The target is a MarR family DNA-binding transcriptional regulator from Frankiaceae.

Target sequence: MTQEVSATVDRVADRVPQLELGNQLCFALYAASRATTRAYGPELAELGLTYPQYLTMLVLWEASEPLAVGDIGARLHLDSGTLTPLLKRLEDLGLATRSRDRADERRVLIALTGPGRELRARAAEVPLRLFQRYGIDIDTAQKLIRDLTALTESLQAST

Starting minibinder sequence: MSEAERRRRRRARVINALMGLVMKLADVPGLSPETKRAIEESKGYINPFIKNDDAVDRITDEQYARMKELERILQKAADEAEAAAQ

Modelled complex:
């Protein structure tokens, strides 16, 4: 009798909807990020790149001139400890070179090689194939990018 | 590679380029009405291909020529927007 009443009350009191995994914004972001990285795996393997290396190449392909390591890190939200090994691997792959800035020898500049620039043409086909994996139309993708960007900015402004 | 495969690749290339230009122009303020119409028309070629890979096979020569013209229009708008931001 007492135990049955207590169990019933506990079940009602034990439901905390805001703590349910399916209600967690942080988990939705985590899961989407991991799913995205896995979806890129087969496509990037054909290019010989890991996902972080691919993002780094995207930054380098946008640049018209060599970039400082710090500028690359700022674009990717990566510190130098994470970025330096990625750049070394890109250099080992023959896709980029590192050199000191002649105007300021404290700065390390990253430049694409000929093979690094040529890889861009092969990589240009990846985004369309990944959009097919996402299964969302352009308007939905654009709204999602805007909303995620706004969230990131809101979190950065709060600190 | 067969002639059919080459034709399919050329069309896929233009769809991919239109997608990139539409995405790049999404945040550009003050686009002309002509550019905005070109963006919406380009989505009409992009979205069916996202949903079904075979949509590229139904693109006529006339539609392909229009897609290349849209690419030129949107590329010009993107170049102008980039220049204005500098």
């Amino acid at each position: 009798m007492t135990q049955e009443v207590s169990a019933t009350v506990d079940r009602v009191a034990d439901r905390v909807p805001q703590l349910e995994l399916g209600n967690q914004l942080c988990f939705a972001l985590y899961a989407a990020s991991r799913a995205t990285t896995r979806a890129y795996g087969p496509e990037l393997a054909e290019l010989g790149l890991t996902y972080p290396q691919y993002l780094t190449m995207l930054v380098l392909w946008e640049a018209s001139e060599p970039l400082a390591v710090g500028d690359i890190g700022a674009r990717l939200h990566l510190d130098s400890g994470t970025l330096t090994p990625l750049l070394k691997r890109l250099e080992d792959l023959g896709l980029a070179t590192r050199s000191r800035d002649r105007a300021d020898e404290r700065r390390v500049l990253i430049a694409l090689t000929g093979p690094g620039r040529e890889l861009r043409a092969r990589a240009a086909e990846v985004p369309l194939r990944l959009f097919q994996r996402y299964g969302i139309d352009i308007d939905t993708a654009q709204k999602l990018i805007r909303d995620l960007t706004a969230l990131t900015e809101s979190l950065q402004a709060s600190t | 590679m067969s002639e059919a495969e080459r034709r399919r690749r050329r069309r896929a290339r233009v769809i991919n380029a239109l997608m990139g230009l539409v995405m790049k122009l999404a945040d550009v303020p003050g686009l002309s009405p002509e550019t905005k119409r070109a963006i919406e028309e380009s989505k009409g070629y992009i979205n069916p291909f996202i949903k079904n890979d075979d949509a590229v096979d139904r693109i006529t020569d006339e539609q392909y020529a229009r897609m290349k013209e849209l690419e030129r229009i949107l590329q010009k708008a993107a170049d102008e927007a980039e220049a204005a931001a500098q």

All structures and binding effects described here are computed predictions, not measurements.

## Round 1: position 46

Mutating I to V at position 46, in the binder's second helix, is predicted to be tolerated, with no real change in binding. Valine is one carbon smaller but still rests against target I138. Elsewhere, binder N16 loses a hydrogen bond to the backbone of target A124, and binder M23 loses contact with target I138, at no apparent cost. The starting design remains the running best.

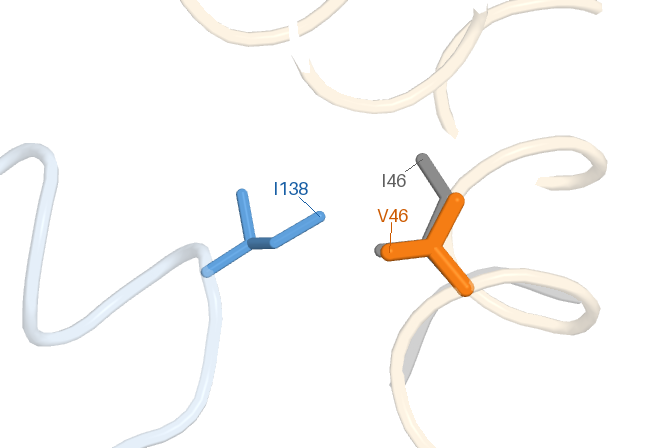
I to V at position 46, with the old side chain in gray, the new one in orange and target I138 in blue. Dashes in these pictures mark polar contacts in a single prediction; the text goes by what most predictions agree on, which may be fewer bonds.

## Round 2: position 46

With I to L at position 46, predicted affinity is about the same. Leucine branches differently from isoleucine yet also meets target I138, and the same two contacts disappear elsewhere. The position seems to accept several aliphatic shapes, and the running best keeps I46.

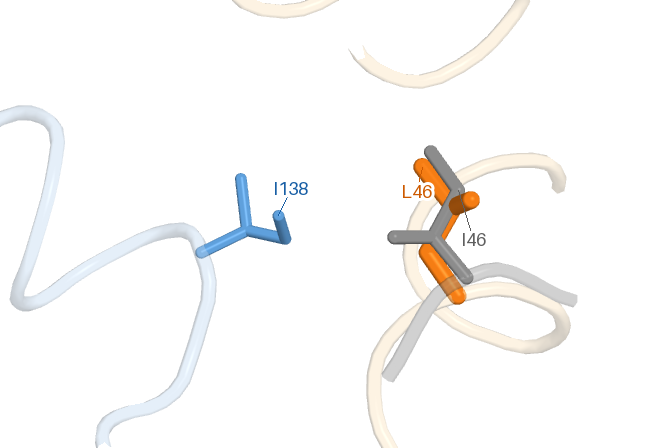
I to L at position 46, beside target I138.

## Round 3: position 19

M to L at position 19, in the first helix, is predicted to strengthen binding. Both side chains sit against a hydrophobic patch formed by target P127, L128, F131 and I138. Leucine has fewer rotatable bonds, so it may give up less freedom on settling there. Binder M23 also shifts from target I138 to F131, while binder R9 loses its salt bridge to target E125 and binder N16 its bond to target A124. L19 enters the running best.

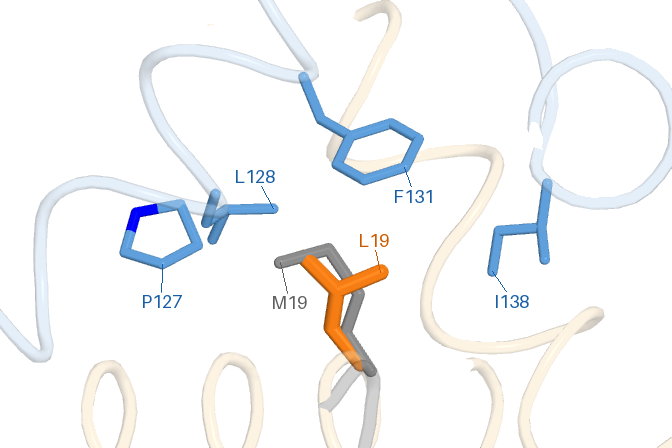
M to L at position 19, with target P127, L128, F131 and I138.

## Round 4: position 52

Changing N to S at position 52, in a binder loop, leaves predicted affinity essentially unchanged. Either small polar residue only grazes target Q132. Binder R9 regains its salt bridge to target E125 without evident benefit, suggesting that this pair contributes little. The mutation is not kept.

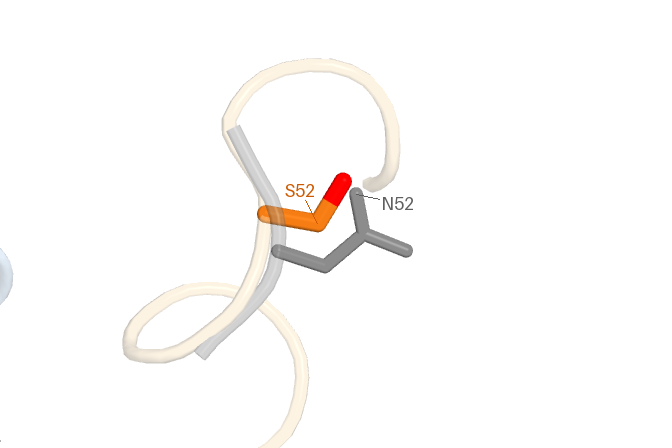
N to S at position 52, with no target residue near enough to be drawn.

## Round 5: positions 12 and 15

Together, A to L at position 12 and I to L at position 15 give a better predicted binder. In the first helix, A12 has no consistent target contact, whereas L12 brushes target L128. Position 15 leans on that same leucine before and after, and the bridge from binder R9 to target E125 returns. A closer hydrophobic fit around L128 is plausible, but neither mutation can be credited alone. Both are carried forward.

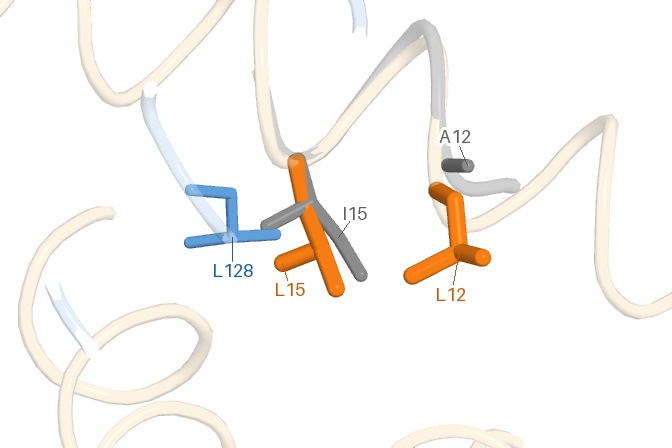
A to L at position 12 and I to L at position 15, with target L128.

## Round 6: position 12

L to H at position 12 is predicted to weaken binding. The light contact with target L128 disappears, although binder N16 gains a hydrogen bond to the backbone of target E125. The more polar histidine probably suits the rim of this hydrophobic patch less well than leucine, which stays in the running best.

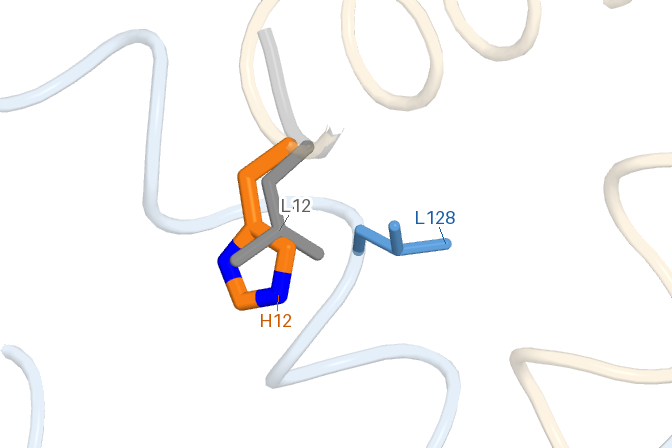
L to H at position 12, shown with target L128.

## Round 7: positions 15 and 47

The design combining L to V at position 15 with N to Y at position 47 is expected to be a much weaker binder. In the running best, L15 covers target L128, while N47 in the second helix lies against target D137 and hydrogen-bonds to the backbone of target I138. The variant cannot be placed reliably on the target, so its contacts are unknown. Valine may be too short, or tyrosine too large to reproduce the backbone bond, but the effects cannot be separated. Neither is kept.

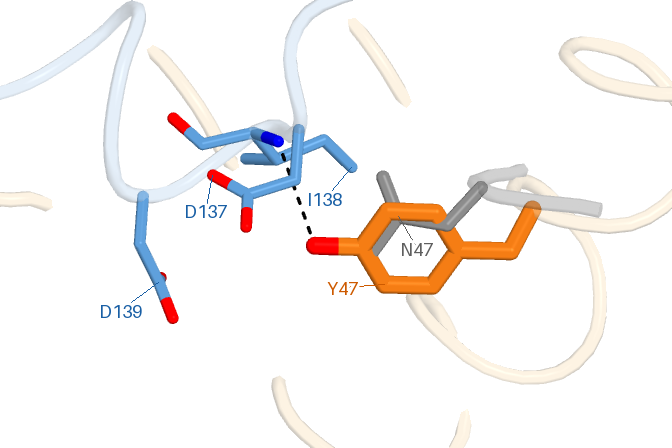
N to Y at position 47, with target D137, I138 and D139.

## Round 8: position 43

Predicted affinity is lower after K to Q at position 43, in the second helix. Lysine does two jobs here, lying against target I138 and forming a salt bridge with target D139. Glutamine preserves the packing but offers the aspartate only a neutral hydrogen bond. The missing positive charge is the likely cost, and K43 stays.

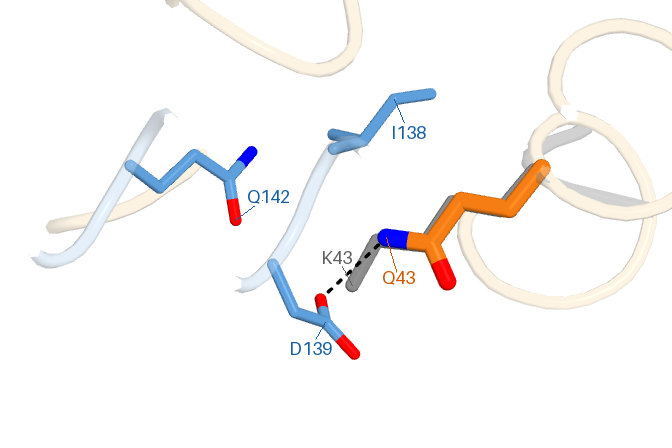
K to Q at position 43, with target I138, D139 and Q142.

## Round 9: position 26

A to Q at position 26, at the end of the first helix, makes a poorer predicted binder. Alanine fits against target Q142, whereas glutamine instead hydrogen-bonds to target D139. The backbone hydrogen bond to Q142 also moves from binder V22 to M23. The longer side chain may disturb a close fit, at a cost that its new bond does not repay. The running best retains A26.

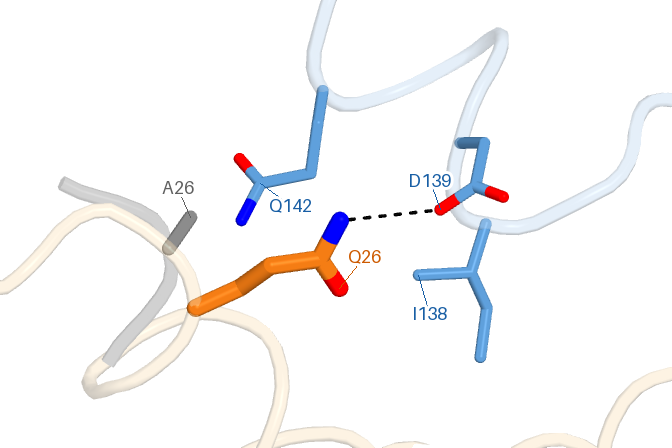
A to Q at position 26, with target I138, D139 and Q142.

## Round 10: position 23

M to F at position 23 is predicted to be tolerated, but brings no gain. From the first helix, methionine touches target F131 and Q142, and the ring extends this to target I138, A141 and I145. Binder N47 also gains packing against target I138, but binder A26 parts from target Q142. These changes may cancel, since a wider footprint need not mean a better fit. M23 stays.

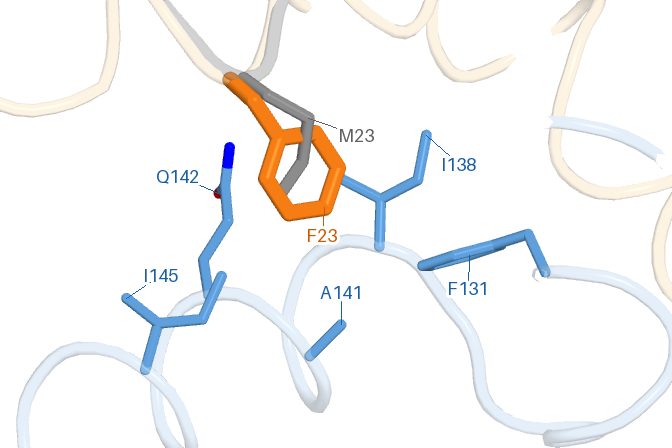
M to F at position 23, among target F131, I138, A141, Q142 and I145.

## Round 11: positions 22 and 43

Pairing V to H at position 22 with K to N at position 43 is predicted to be severely damaging. Beforehand, the backbone of binder V22 hydrogen-bonds to target Q142, and binder K43 pairs with target D139. Afterward, no trustworthy model of the complex emerges. Asparagine lacks lysine's charge and reach, and histidine could unsettle the first helix, so either or both may be responsible. The running best is unchanged.

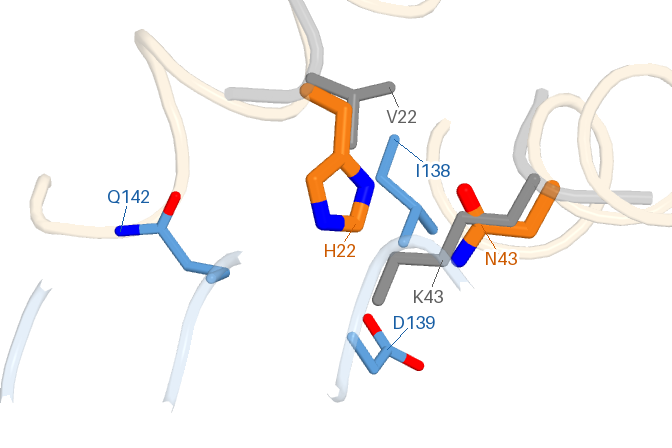
V to H at position 22 and K to N at position 43, with target I138, D139 and Q142.

## Round 12: positions 22 and 46

When V to H at position 22 comes with I to T at position 46, predicted affinity is far lower. The binding geometry is again too uncertain to read. Threonine puts a hydroxyl where isoleucine offers target I138 a nonpolar surface. Histidine's presence in both this pair and the previous one makes it a suspect, though it is not tested alone. Both mutations are dropped.

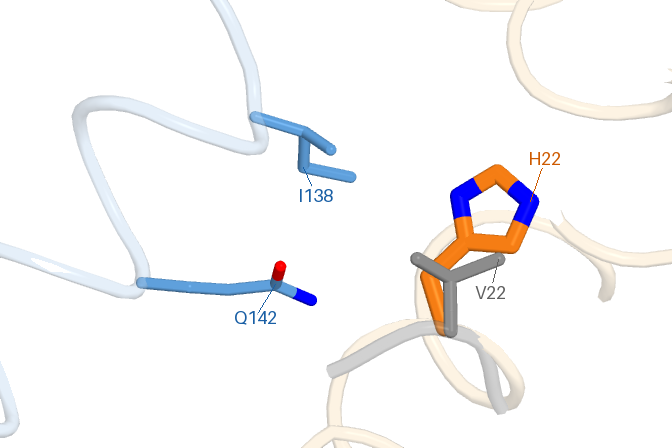
V to H at position 22, with target I138 and Q142.

## Round 13: position 15

L to F at position 15 is predicted to weaken binding. Both residues contact target L128, so the contacts alone do not explain the difference. A broad, rigid ring may simply fit this spot less well than a branched chain. L15 is retained.

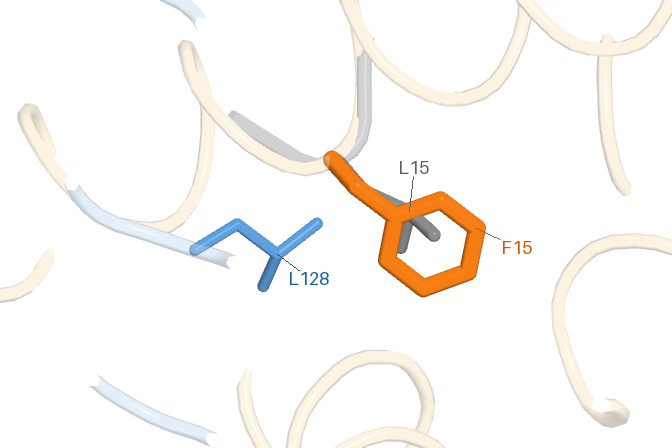
L to F at position 15, beside target L128.

## Round 14: position 43

With K to L at position 43, the design is expected to be a far weaker binder. Leucine maintains contact with target I138 but has no polar group for target D139. The predicted order at this position is thus lysine, glutamine, leucine, consistent with a salt bridge serving best and a hydrogen bond partly replacing it. The running best keeps K43.

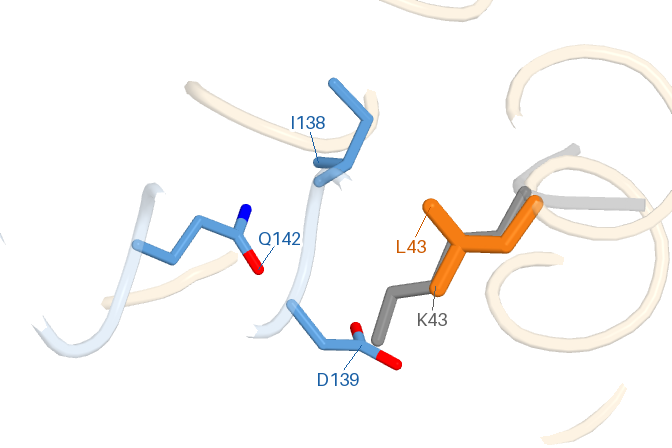
K to L at position 43, with target I138, D139 and Q142.

## Round 15: position 27

Predicted affinity holds steady with D to E at position 27, in the loop after the first helix. Both acids form a salt bridge with target R146, and the longer glutamate also lies against the arginine. With the charge preserved, length appears to matter little. D27 remains.

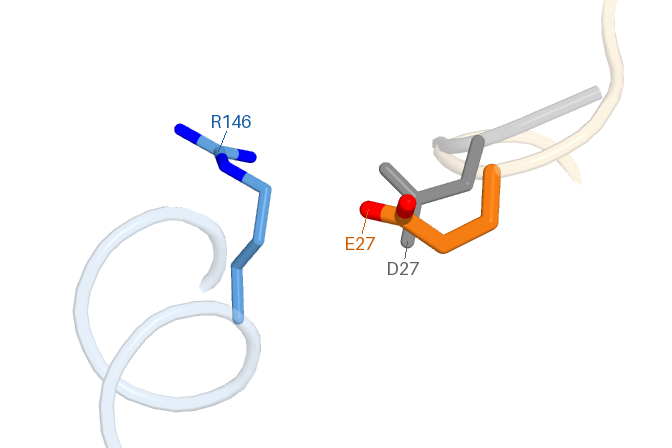
D to E at position 27, beside target R146.

## Round 16: position 49

F to V at position 49, in the second helix, is predicted to be advantageous. Valine keeps the contact with target L128 and the backbone hydrogen bond to target Q132, while giving up phenylalanine's packing against Q132. Binder N16 also loses its packing against target L128. These losses do not explain the gain, though a smaller side chain might relieve crowding. V49 joins the running best.

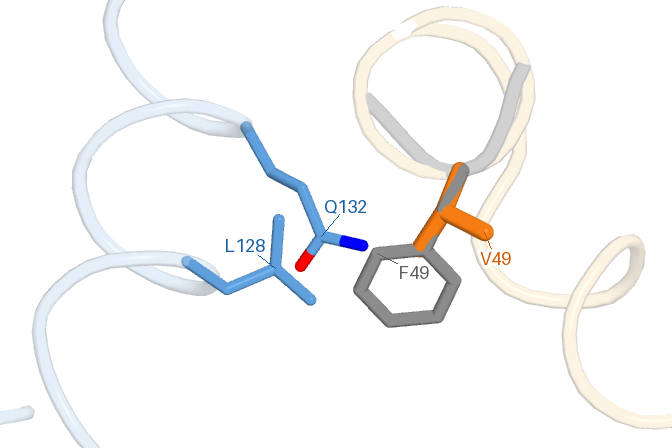
F to V at position 49, with target L128 and Q132.

## Round 17: position 53

Mutating D to H at position 53, in the third helix, yields a poorer predicted binder. Histidine retains aspartate's hydrogen bond to target Q132 and adds packing against it, and binder N16 again rests on target L128. Nothing in these contacts clearly accounts for the decline, although ring bulk or the lost negative charge could matter. D53 stays.

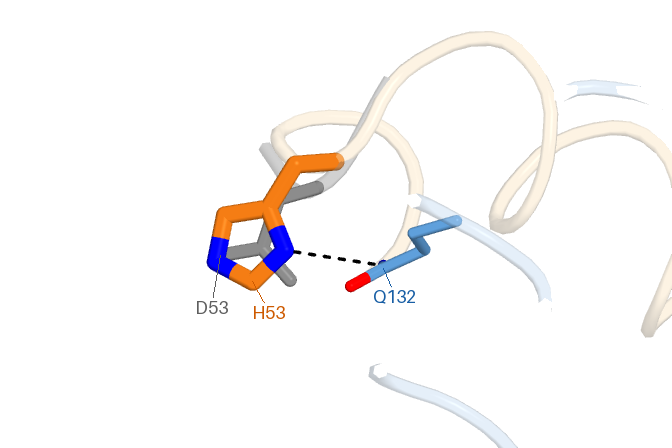
D to H at position 53, beside target Q132.

## Round 18: position 49

V to Y at position 49 is predicted to be damaging. The backbone bond to target Q132 survives, but tyrosine does not take over valine's contact with target L128. Binder L19 loses touch with target I138, while binder N16 and I50 gain packing against target L128 and I138, respectively. As with phenylalanine, an aromatic ring seems too bulky here, and V49 is kept.

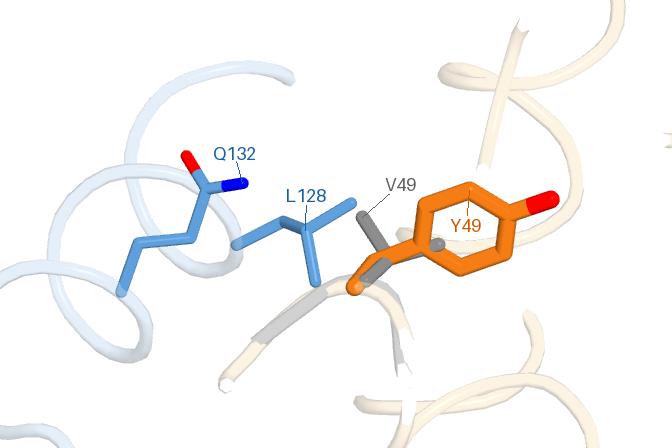
V to Y at position 49, with target L128 and Q132.

## The final design and what the target favors

The overall best is the design from round 16, a far better predicted binder than the start. It carries A to L at position 12, I to L at position 15, M to L at position 19 and F to V at position 49.

Final sequence: MSEAERRRRRRLRVLNALLGLVMKLADVPGLSPETKRAIEESKGYINPVIKNDDAVDRITDEQYARMKELERILQKAADEAEAAAQ

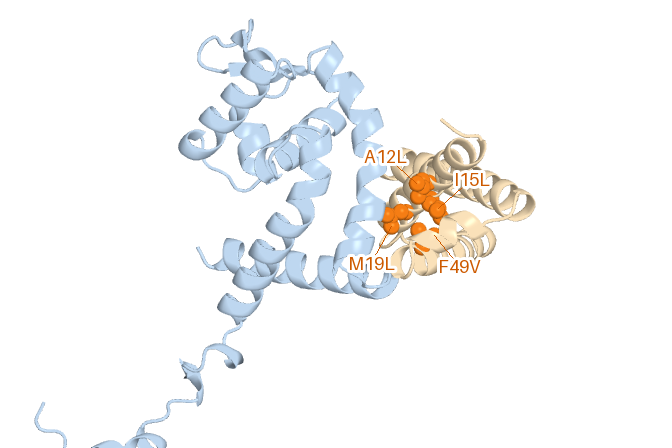
The whole final complex, with the target in pale blue, the binder in pale orange and side chains that differ from the start as orange spheres.

The predictions favor aliphatic side chains over the target's hydrophobic patch of P127, L128, F131 and I138. Binder L19 spans the patch, L15 and V49 meet target L128, and leucine does better than histidine at peripheral position 12. Binder M23 and I50 cover target F131, with phenylalanine also accepted at 23, while position 46 can meet target I138 with isoleucine, leucine or valine.

Around the patch, the favored design supplies matched polar partners. The clearest preference is for positively charged lysine at 43, opposite target D139. Either acid at 27 pairs with target R146, binder D53 bonds to target Q132, and binder N16 and N47 bond to the backbone of target L128 and I138. On the binder's first helix, small A26 and the backbone of V22 hold target Q142.

The predictions argue against aromatic rings at 15 and 49, an uncharged residue at 43, glutamine at 26 and histidine at 53. Valine at 15, histidine at 22, threonine at 46 and tyrosine at 47 also warrant caution, though each appears only in paired mutations.